Student: The site on this HNH endonuclease from Clostridiaceae has a loop isoleucine that offers a partner both its backbone and its side chain. How does the 75-residue minibinder meet it?

The target sequence is: MAQRSLRPCKQRGCKNLTRDITGYCLEHIHIYEERKAQRNKHYDKRIRYNKDKKYTKFYHSKEWERLREDILKTYNGIDIYSYYIENKIVIANTVHHIEEIKDNWDKRLDVDNLFPLSDVTHNNIHSLYSKDKKETQRLLVELLERFIKQFGISPLP

The starting binder is: MKEFIKVYPRKFIFEFNGKDHDLLAYLFEYKDGSTYDYDLIIEVLDENPKEASELIEPIYEILENIMIAEVKNQQ

A model of the two together, with the target as the first chain:
């Protein structure tokens, strides 16, 4: 195994020599580790901010707003979950992504992935996702397919 | 000249502003020559006429569309 060349420690004012890949001597390797941890923390915050900005931009896009309105019209403006599960008419005011856009960005505009809900039911669905996400998603797909079939709804282009 | 064909009664529970309201809806079907025509009547069982009118306004078109679609899809 080839030995690394001997180099001065990277710490300002340090006269020690080191063969370590980081370039720091034993007295100052902790400084490298602290700086690395700080850069990783800053990088993680920056990555998260950019992802959140992407999702916020999508929800304010004209493309999304047009599709949201079309979905609500297609399903007669009602909360389909309340219709079947609670046997109630409740007016829909949001459109839920069955597979969330953070989990599957490519399905953000797929009509099969869009489910009309009231705000109250939407909050309840998030609770159900926390308990069993896959089962809740399967249920929503089944309810949507049932509604389409029961009311003879034409698919969106 | 419209000929009455059938009435389709249905019960709905309408949740509005956190309160449940019992609705009786009657879809009247008429034949007008070669086409069908529909008229919807909604009763709100537990409200006075003024409050009933305020409840019916936001959902009338919604219920009409739902009930007509059910009739046509069951054929």
């Amino acid at each position: 195994m080839a030995q690394r060349s001997l180099r001065p420690c990277k710490q300002r004012g340090c006269k020690n020599l080191t063969r370590d890949i980081t370039g720091y001597c034993l007295e100052h390797i902790h400084i490298y580790e602290e700086r690395k941890a700080q850069r990783n923390k800053h990088y993680d915050k920056r990555i998260r901010y950019n992802k959140d900005k992407k999702y916020t931009k999508f929800y304010h896009s004209k493309e999304w707003e047009r599709l949201r309105e079309d979905i609500l019209k297609t399903y007669n403006g009602i909360d389909i979950y309340s219709y079947y599960i609670e046997n109630k008419i409740v007016i829909a005011n949001t459109v839920h992504h069955i597979e969330e856009i953070k989990d599957n960005w490519d399905k953000r505009l797929d009509v099969d992935n869009l489910f009309p809900l009231s705000d109250v039911t939407h909050n309840n669905i998030h609770s159900l996702y926390s308990k069993d996400k896959k089962e809740t998603q399967r249920l929503l797909v089944e309810l949507l397919e049932r509604f389409i079939k029961q009311f003879g709804i034409s698919p969106l282009p | 000249m419209k000929e009455f064909i059938k009435v389709y009664p249905r019960k709905f529970i309408f949740e509005f502003n956190g309160k449940d309201h019992d609705l009786l809806a009657y879809l009247f079907e008429y034949k007008d020559g070669s086409t069908y025509d529909y008229d919807l009547i909604i009763e709100v069982l537990d409200e006075n006429p003024k409050e009933a009118s305020e409840l019916i306004e936001p959902i009338y078109e919604i219920l009409e569309n739902i009930m007509i679609a059910e009739v046509k899809n069951q054929q």

Tutor: All the structures and binding effects here are predicted by computation, and none is measured. That isoleucine is target I89. Its backbone hydrogen-bonds with the backbones of I13 and E15 in the binder's first strand, while binder F12, F14 and L63 pack against it. Beside it, target K88 forms salt bridges with binder E15 and D20. The binder's second helix runs across target I78 and F151 and makes hydrogen bonds to target Y83 and Q150.

Student: Taking the best design so far as the parent each time, what do E15D, I62M and L63A do together?

Tutor: That variant ranks far lower, and no reliable bound arrangement emerges. In the parent, E15 pairs with target K88, L63 rests on target I89, and I62 grazes target N76, I78 and I91. Aspartate has less reach than glutamate, alanine removes most of leucine's nonpolar surface, and methionine adds length and flexibility. Any of these could contribute, so the cause stays open.

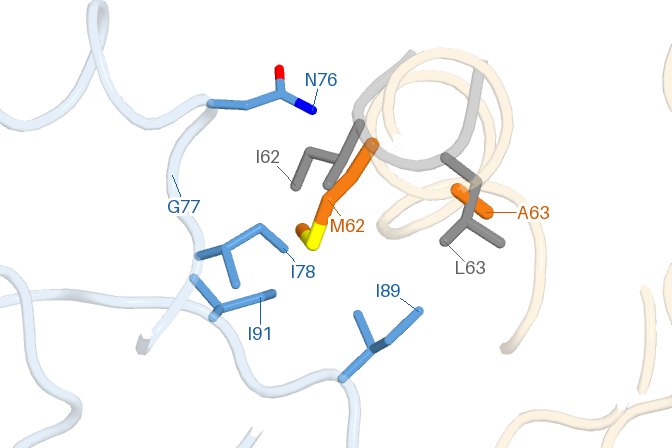
Binder I62M and L63A are shown near target N76, I78, I89 and I91, with old side chains gray, new ones orange and target residues blue. The close-ups each come from a single predicted structure, whose polar contacts are dashed; some don't hold up in repeat predictions, and the text doesn't count them.

Student: What about I13N, in the first strand?

Tutor: The predicted effect is strongly negative. Binder I13 lies against target K88 and shares a backbone hydrogen bond with I89, whereas the variant cannot be placed with confidence. Asparagine has the same backbone groups, but it is polar and less inclined to form a strand, so it probably unsettles the pairing.

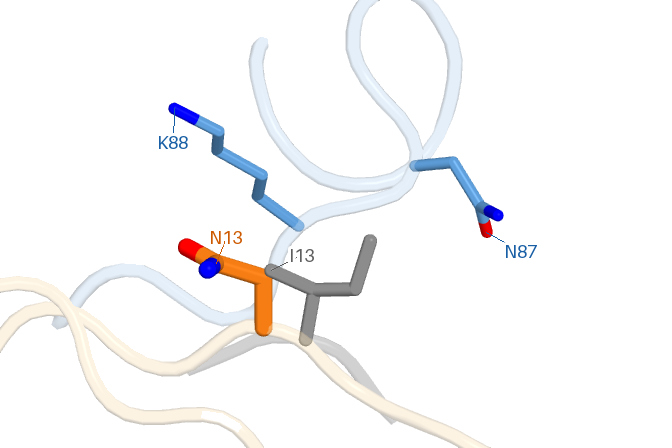
Binder I13N is shown beside target N87 and K88.

Student: And I13V at the same position?

Tutor: It ranks about level, so the parent stays. Valine keeps both the packing against target K88 and the backbone bond to I89. Like isoleucine, it branches at the beta carbon and suits a strand, which suggests that isoleucine's extra carbon is dispensable.

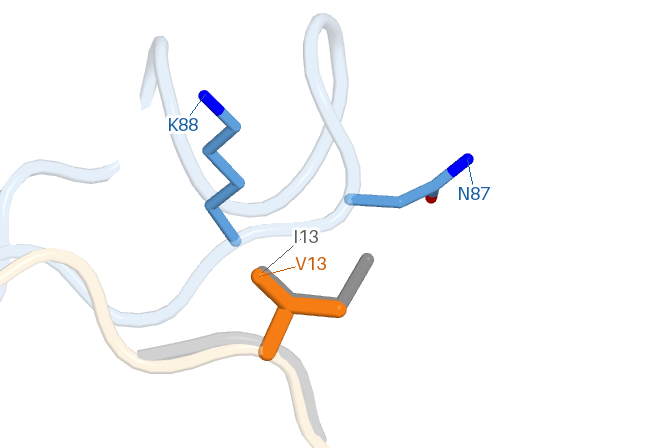
Binder I13V appears with target N87 and K88.

Student: How does A69G, in the second helix, fare?

Tutor: It ranks higher and becomes the parent. Alanine sits against target F151, while glycine only brushes Q150 and F151. Less contact does not explain the gain, especially as glycine usually destabilizes a helix.

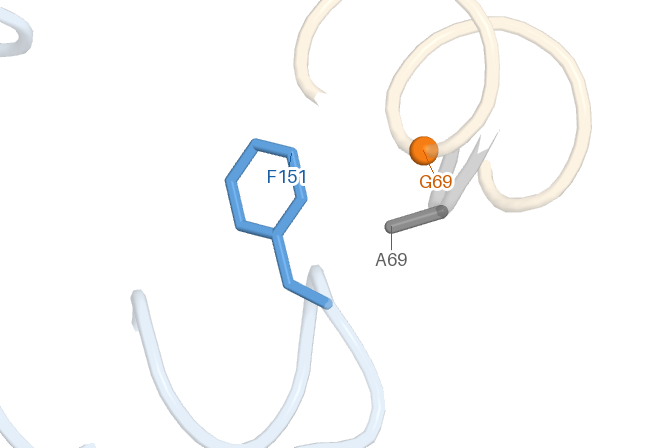
Binder A69G is shown next to target F151.

Student: With G69 in place, what does L63V do?

Tutor: It is computed to be highly unfavorable. Leucine reaches from the second helix to target I89, but valine makes no lasting contact with the target, and the salt bridge from binder E15 to target K88 also disappears. Valine is probably too short to cover I89, and its branching is less suited to a helix.

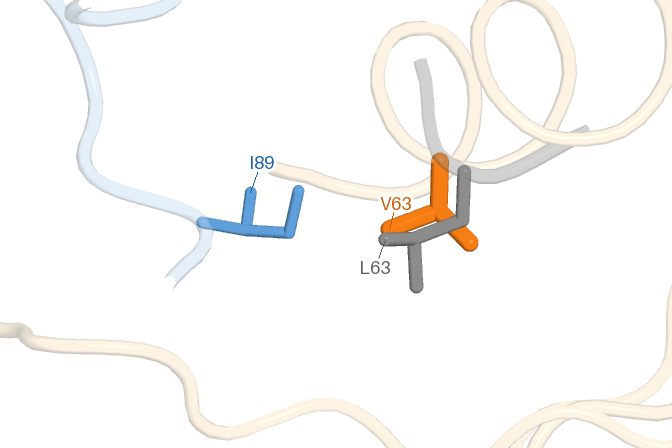
Binder L63V is drawn with target I89.

Student: What happens when I13V is made on this parent?

Tutor: Again the ranking hardly moves, and I13 stays. The contact with target K88 and the backbone bond to I89 both survive, so valine looks like an equivalent in either background.

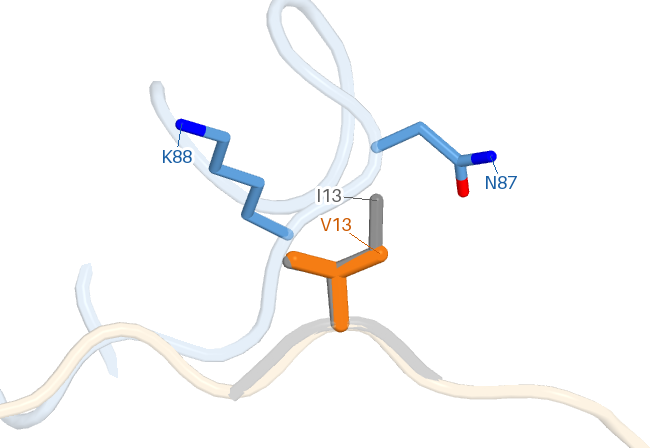
Binder I13V is seen alongside target N87 and K88.

Student: What about G69D?

Tutor: The predicted effect is neutral, so glycine remains. Aspartate hydrogen-bonds to target N76 and packs against F151, which glycine scarcely reaches. Binder R10, D20 and I59 gain contacts with target Y83, K88 and I89, respectively, while binder E70 loses its bond to Y83 and N73 its packing against Q150. These changes may cancel. Since aspartate does as well as glycine, small size alone cannot explain the preference here.

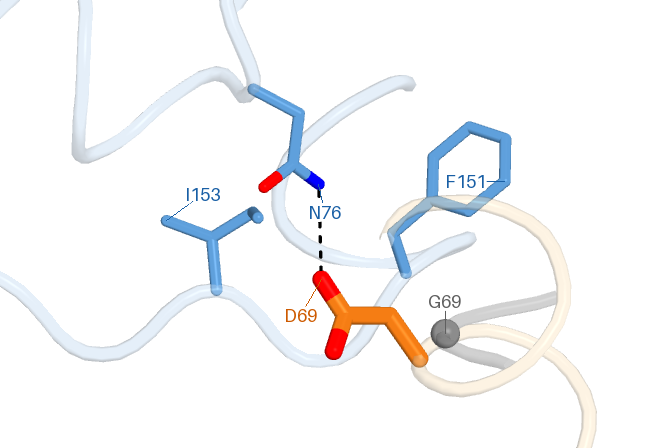
Binder G69D is shown near target N76, F151 and I153, with the old binder laid onto the new pose.

Student: How do I13T, I59Y and N73Y do as a set?

Tutor: They rank about the same as the parent and are not kept. Threonine preserves the strand's contacts with target K88 and I89. Binder Y59, in a loop, rests on target I91 as isoleucine does. On the helix, Y73 extends the contact with target Q150 to F151 and G152, and binder I66 picks up target N76. Opposing effects could be hidden, but threonine is polar and beta-branched, so shape may matter more than polarity at position 13.

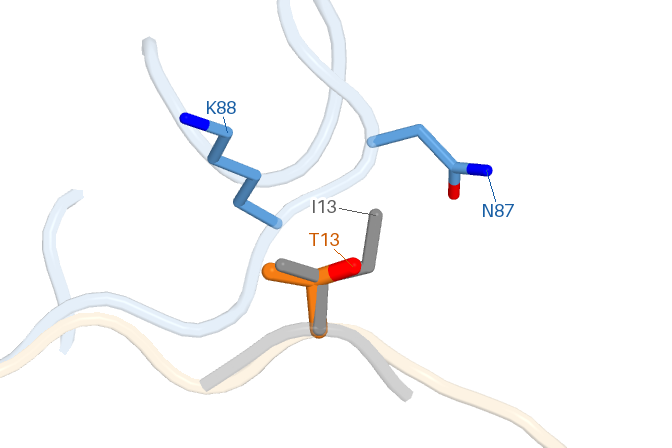
Binder I13T is pictured with target N87 and K88.

Student: What is the result of I66Y, in the second helix?

Tutor: It is far inferior by the score. Isoleucine packs against target F151, and with tyrosine the binder has no dependable placement. A rigid ring with a polar tip may not fit where the helix meets this largely nonpolar patch.

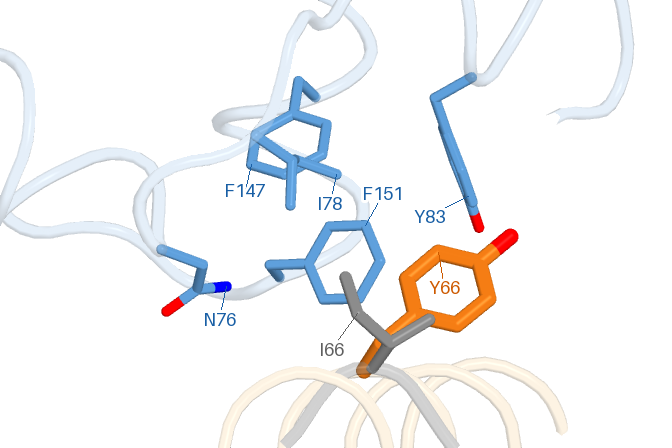
Binder I66Y, laid onto the parent's pose, is shown among target N76, I78, Y83, F147 and F151.

Student: And R10N, F12I and F14N, all in the first strand?

Tutor: The variant ranks much worse and yields no convincing complex. In the parent, F12 and F14 cover target I89, F14 also meets I91, and R10 only skims target Y83 and N87. Losing the aromatic cover over those isoleucines is a plausible cause, although no substitution is tested alone.

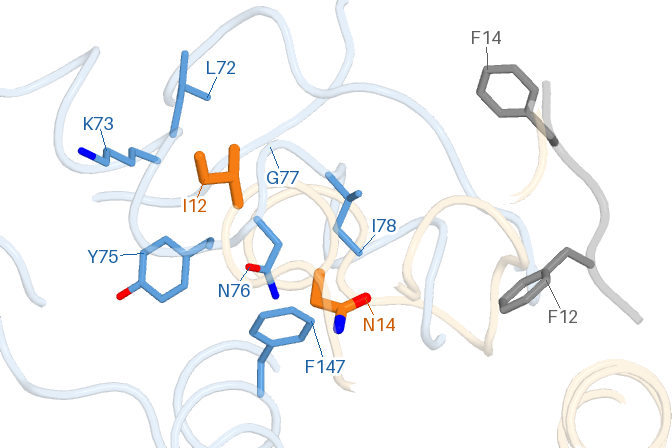
Binder F14N and F12I, laid onto the parent's pose, are shown with target residues including Y75, N76, I78 and F147.

Student: What does E70S do, on the second helix?

Tutor: Its predicted effect is large and negative. Glutamate hydrogen-bonds to target Y83, while the shorter serine just grazes F151, and binder R10 bonds to Y83 instead. Reach or helix stability may matter. The lost bond is an incomplete explanation, because the G69D variant also loses it and holds its rank.

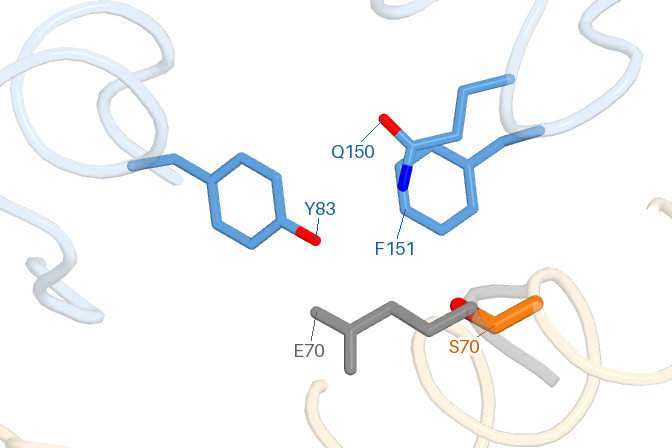
Binder E70S is shown near target Y83, Q150 and F151.

Student: How about F28Y, L55I and I66L together?

Tutor: This variant is superior by the score, and all three substitutions pass into the parent. Binder positions 28, in the second strand, and 55, in the first helix, have no persistent target contact before or after. L66 touches target I78 and F147 as well as the F151 that isoleucine reaches. Binder D20, I59 and I62 gain packing against target K88, I89 and I78, respectively, while E70 loses its bond to target Y83 and N73 its packing against Q150. Leucine plausibly fits the nonpolar patch better and favors the helix, but the credit belongs to the set.

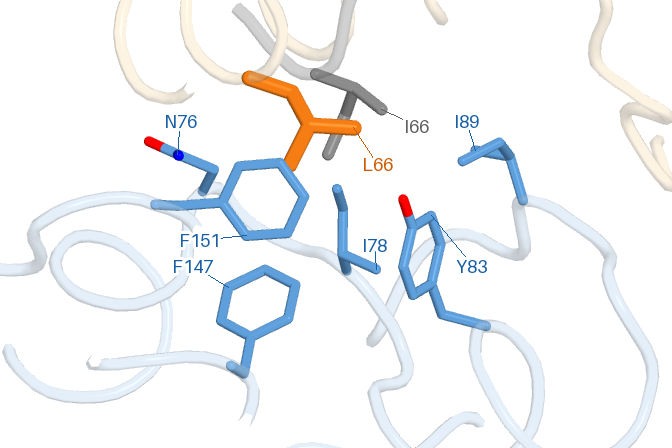
Binder I66L is shown among target I78, Y83, I89, F147 and F151.

Student: What follows from L66W?

Tutor: It ranks far lower. Leucine's packing against target I78, F147 and F151 gives way to a complex too uncertain to interpret. Together with the tyrosine result, this suggests that the space cannot take a large aromatic ring.

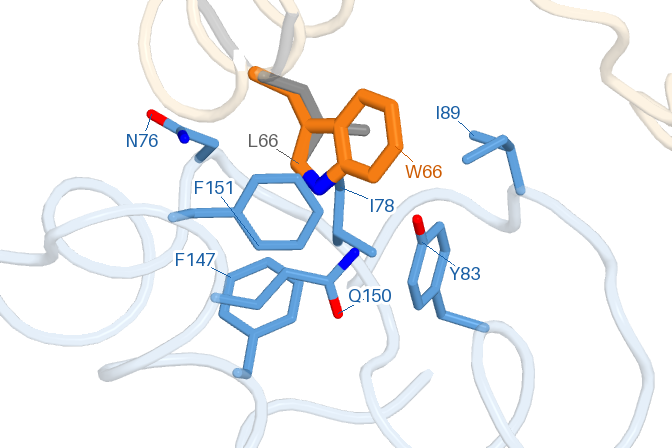
Binder L66W, laid onto the parent's pose, appears with target I78, Y83, F147 and F151.

Student: What about Y8H, L45D and P49E?

Tutor: The combination is computed to be very unfavorable. These positions lie in the binder's first strand, a loop and the first helix, and none holds a target contact in either form. Yet the interface shifts. Binder I62 trades packing against target I91 for a backbone hydrogen bond with N76, binder E70 switches from target Q150 to Y83, binder N73 loses the backbone of target K149, and binder E15 gains target V90. The substitutions may disturb the binder's own fold, but the contacts do not settle that.

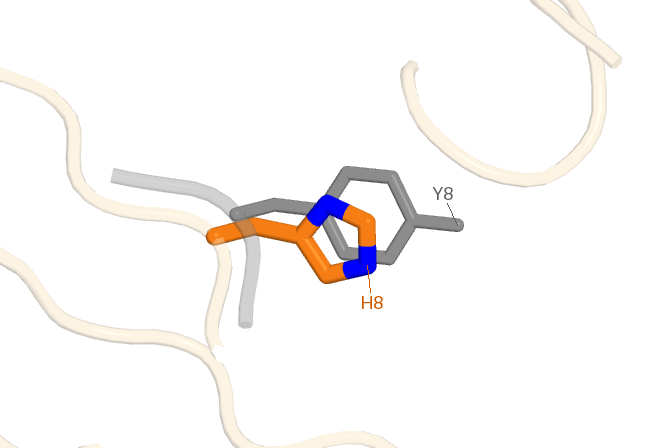
Binder Y8H is shown, with no target residue near enough to be drawn.

Student: How does the loop substitution I59V compare?

Tutor: It ranks better and is carried forward. Isoleucine packs against target I89, which valine only just reaches, and binder E15 gains packing against target V90. A smaller side chain might let the strand settle against the target loop, though that is only an inference.

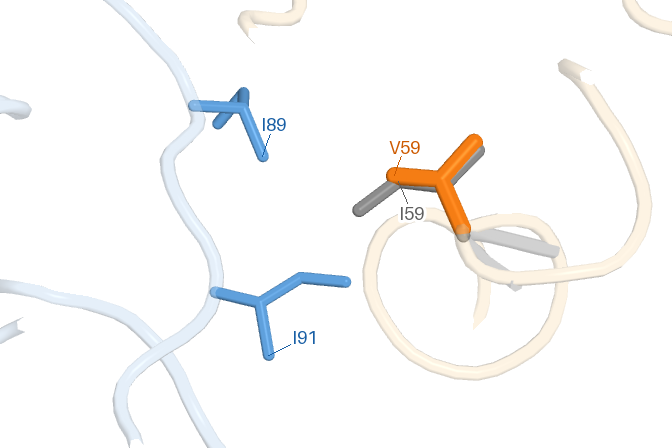
Binder I59V is shown beside target I89 and I91.

Student: What does N65Y do, in the second helix?

Tutor: The predicted effect is negative, so N65 stays. Asparagine lightly touches target N76, whereas tyrosine hydrogen-bonds to it and packs against N76, I78, F147 and F151. Meanwhile binder I62 loses target I91, and binder E70 gives up target Q150 and F151 for a bond to Y83. The ring seems to win its contacts at the expense of its neighbors.

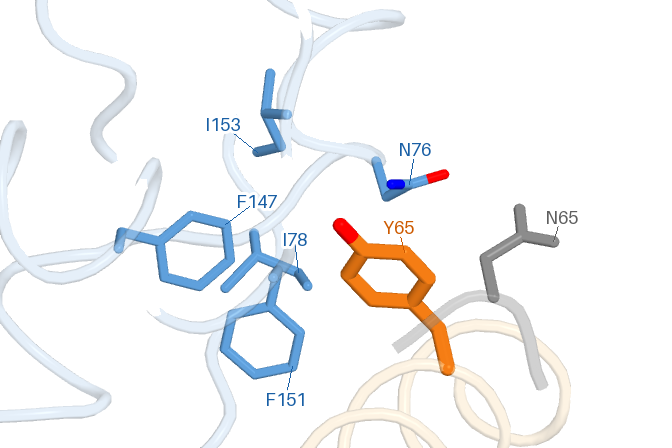
Binder N65Y is drawn with target N76, I78, F147, F151 and I153.

Student: And D20L, L66M and N73L?

Tutor: That variant ranks lower and is dropped. In the second strand, L20 cannot form aspartate's salt bridge with target K88 and hardly meets it. M66 keeps leucine's partners and adds target Y83 and I89. L73 packs against target Q150, F151 and G152 but lacks asparagine's hydrogen bonds to the backbone of K149 and Q150. Binder E15 also shifts its packing from target V90 to K88. The lost polar interactions may outweigh the added packing, so methionine cannot be judged separately.

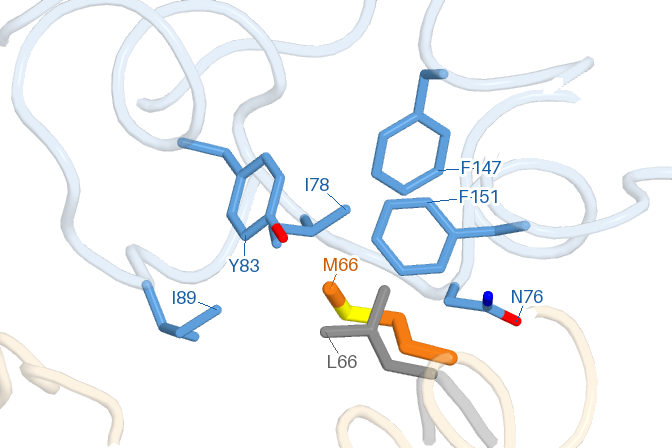
Binder L66M is shown among target I78, Y83, I89, F147 and F151.

Student: Which design comes out best overall?

Tutor: The one carrying F28Y, L55I, I59V, I66L and A69G. It ranks far higher than the start, and its interface is predicted with confidence.

Its sequence is: MKEFIKVYPRKFIFEFNGKDHDLLAYLYEYKDGSTYDYDLIIEVLDENPKEASEIIEPVYEILENLMIGEVKNQQ

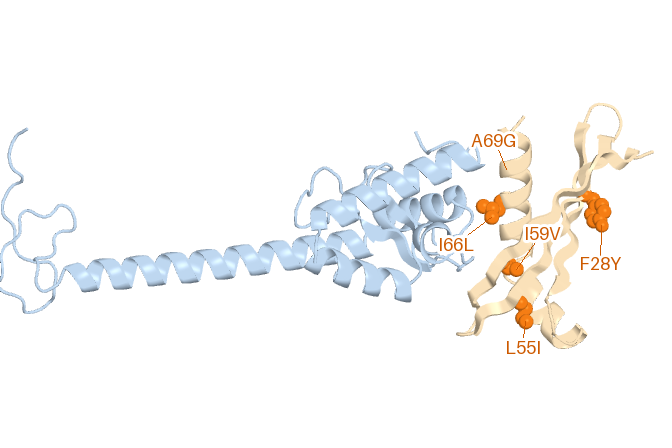
The whole final complex is shown with the target pale blue, the binder pale orange and the side chains that differ from the start as orange spheres.

Student: So what does this target want from a binder?

Tutor: The predictions favor a strand that pairs with the backbone of target I89 through binder positions 13 and 15, with a beta-branched residue at 13. Around it, they favor keeping F12, F14 and L63 over target I89 and I91, and acidic residues at 15 and 20 beside target K88. The evidence for the phenylalanines and the acids comes only from combined substitutions.

On the binder's second helix, the favored design has leucine at 66 against target I78, F147 and F151, isoleucine at 62 against I78 and I91, glutamate at 70, and asparagine at 73 bonding to the target backbone. Valine ranks above isoleucine at binder position 59, and glycine above alanine at 69, where aspartate does about as well as glycine.

The predictions argue against large aromatics at binder position 66, tyrosine at 65, asparagine at 13, and shorter side chains at 63 or 70. Substitutions away from the interface also call for care, and added contacts alone are no promise of a higher rank.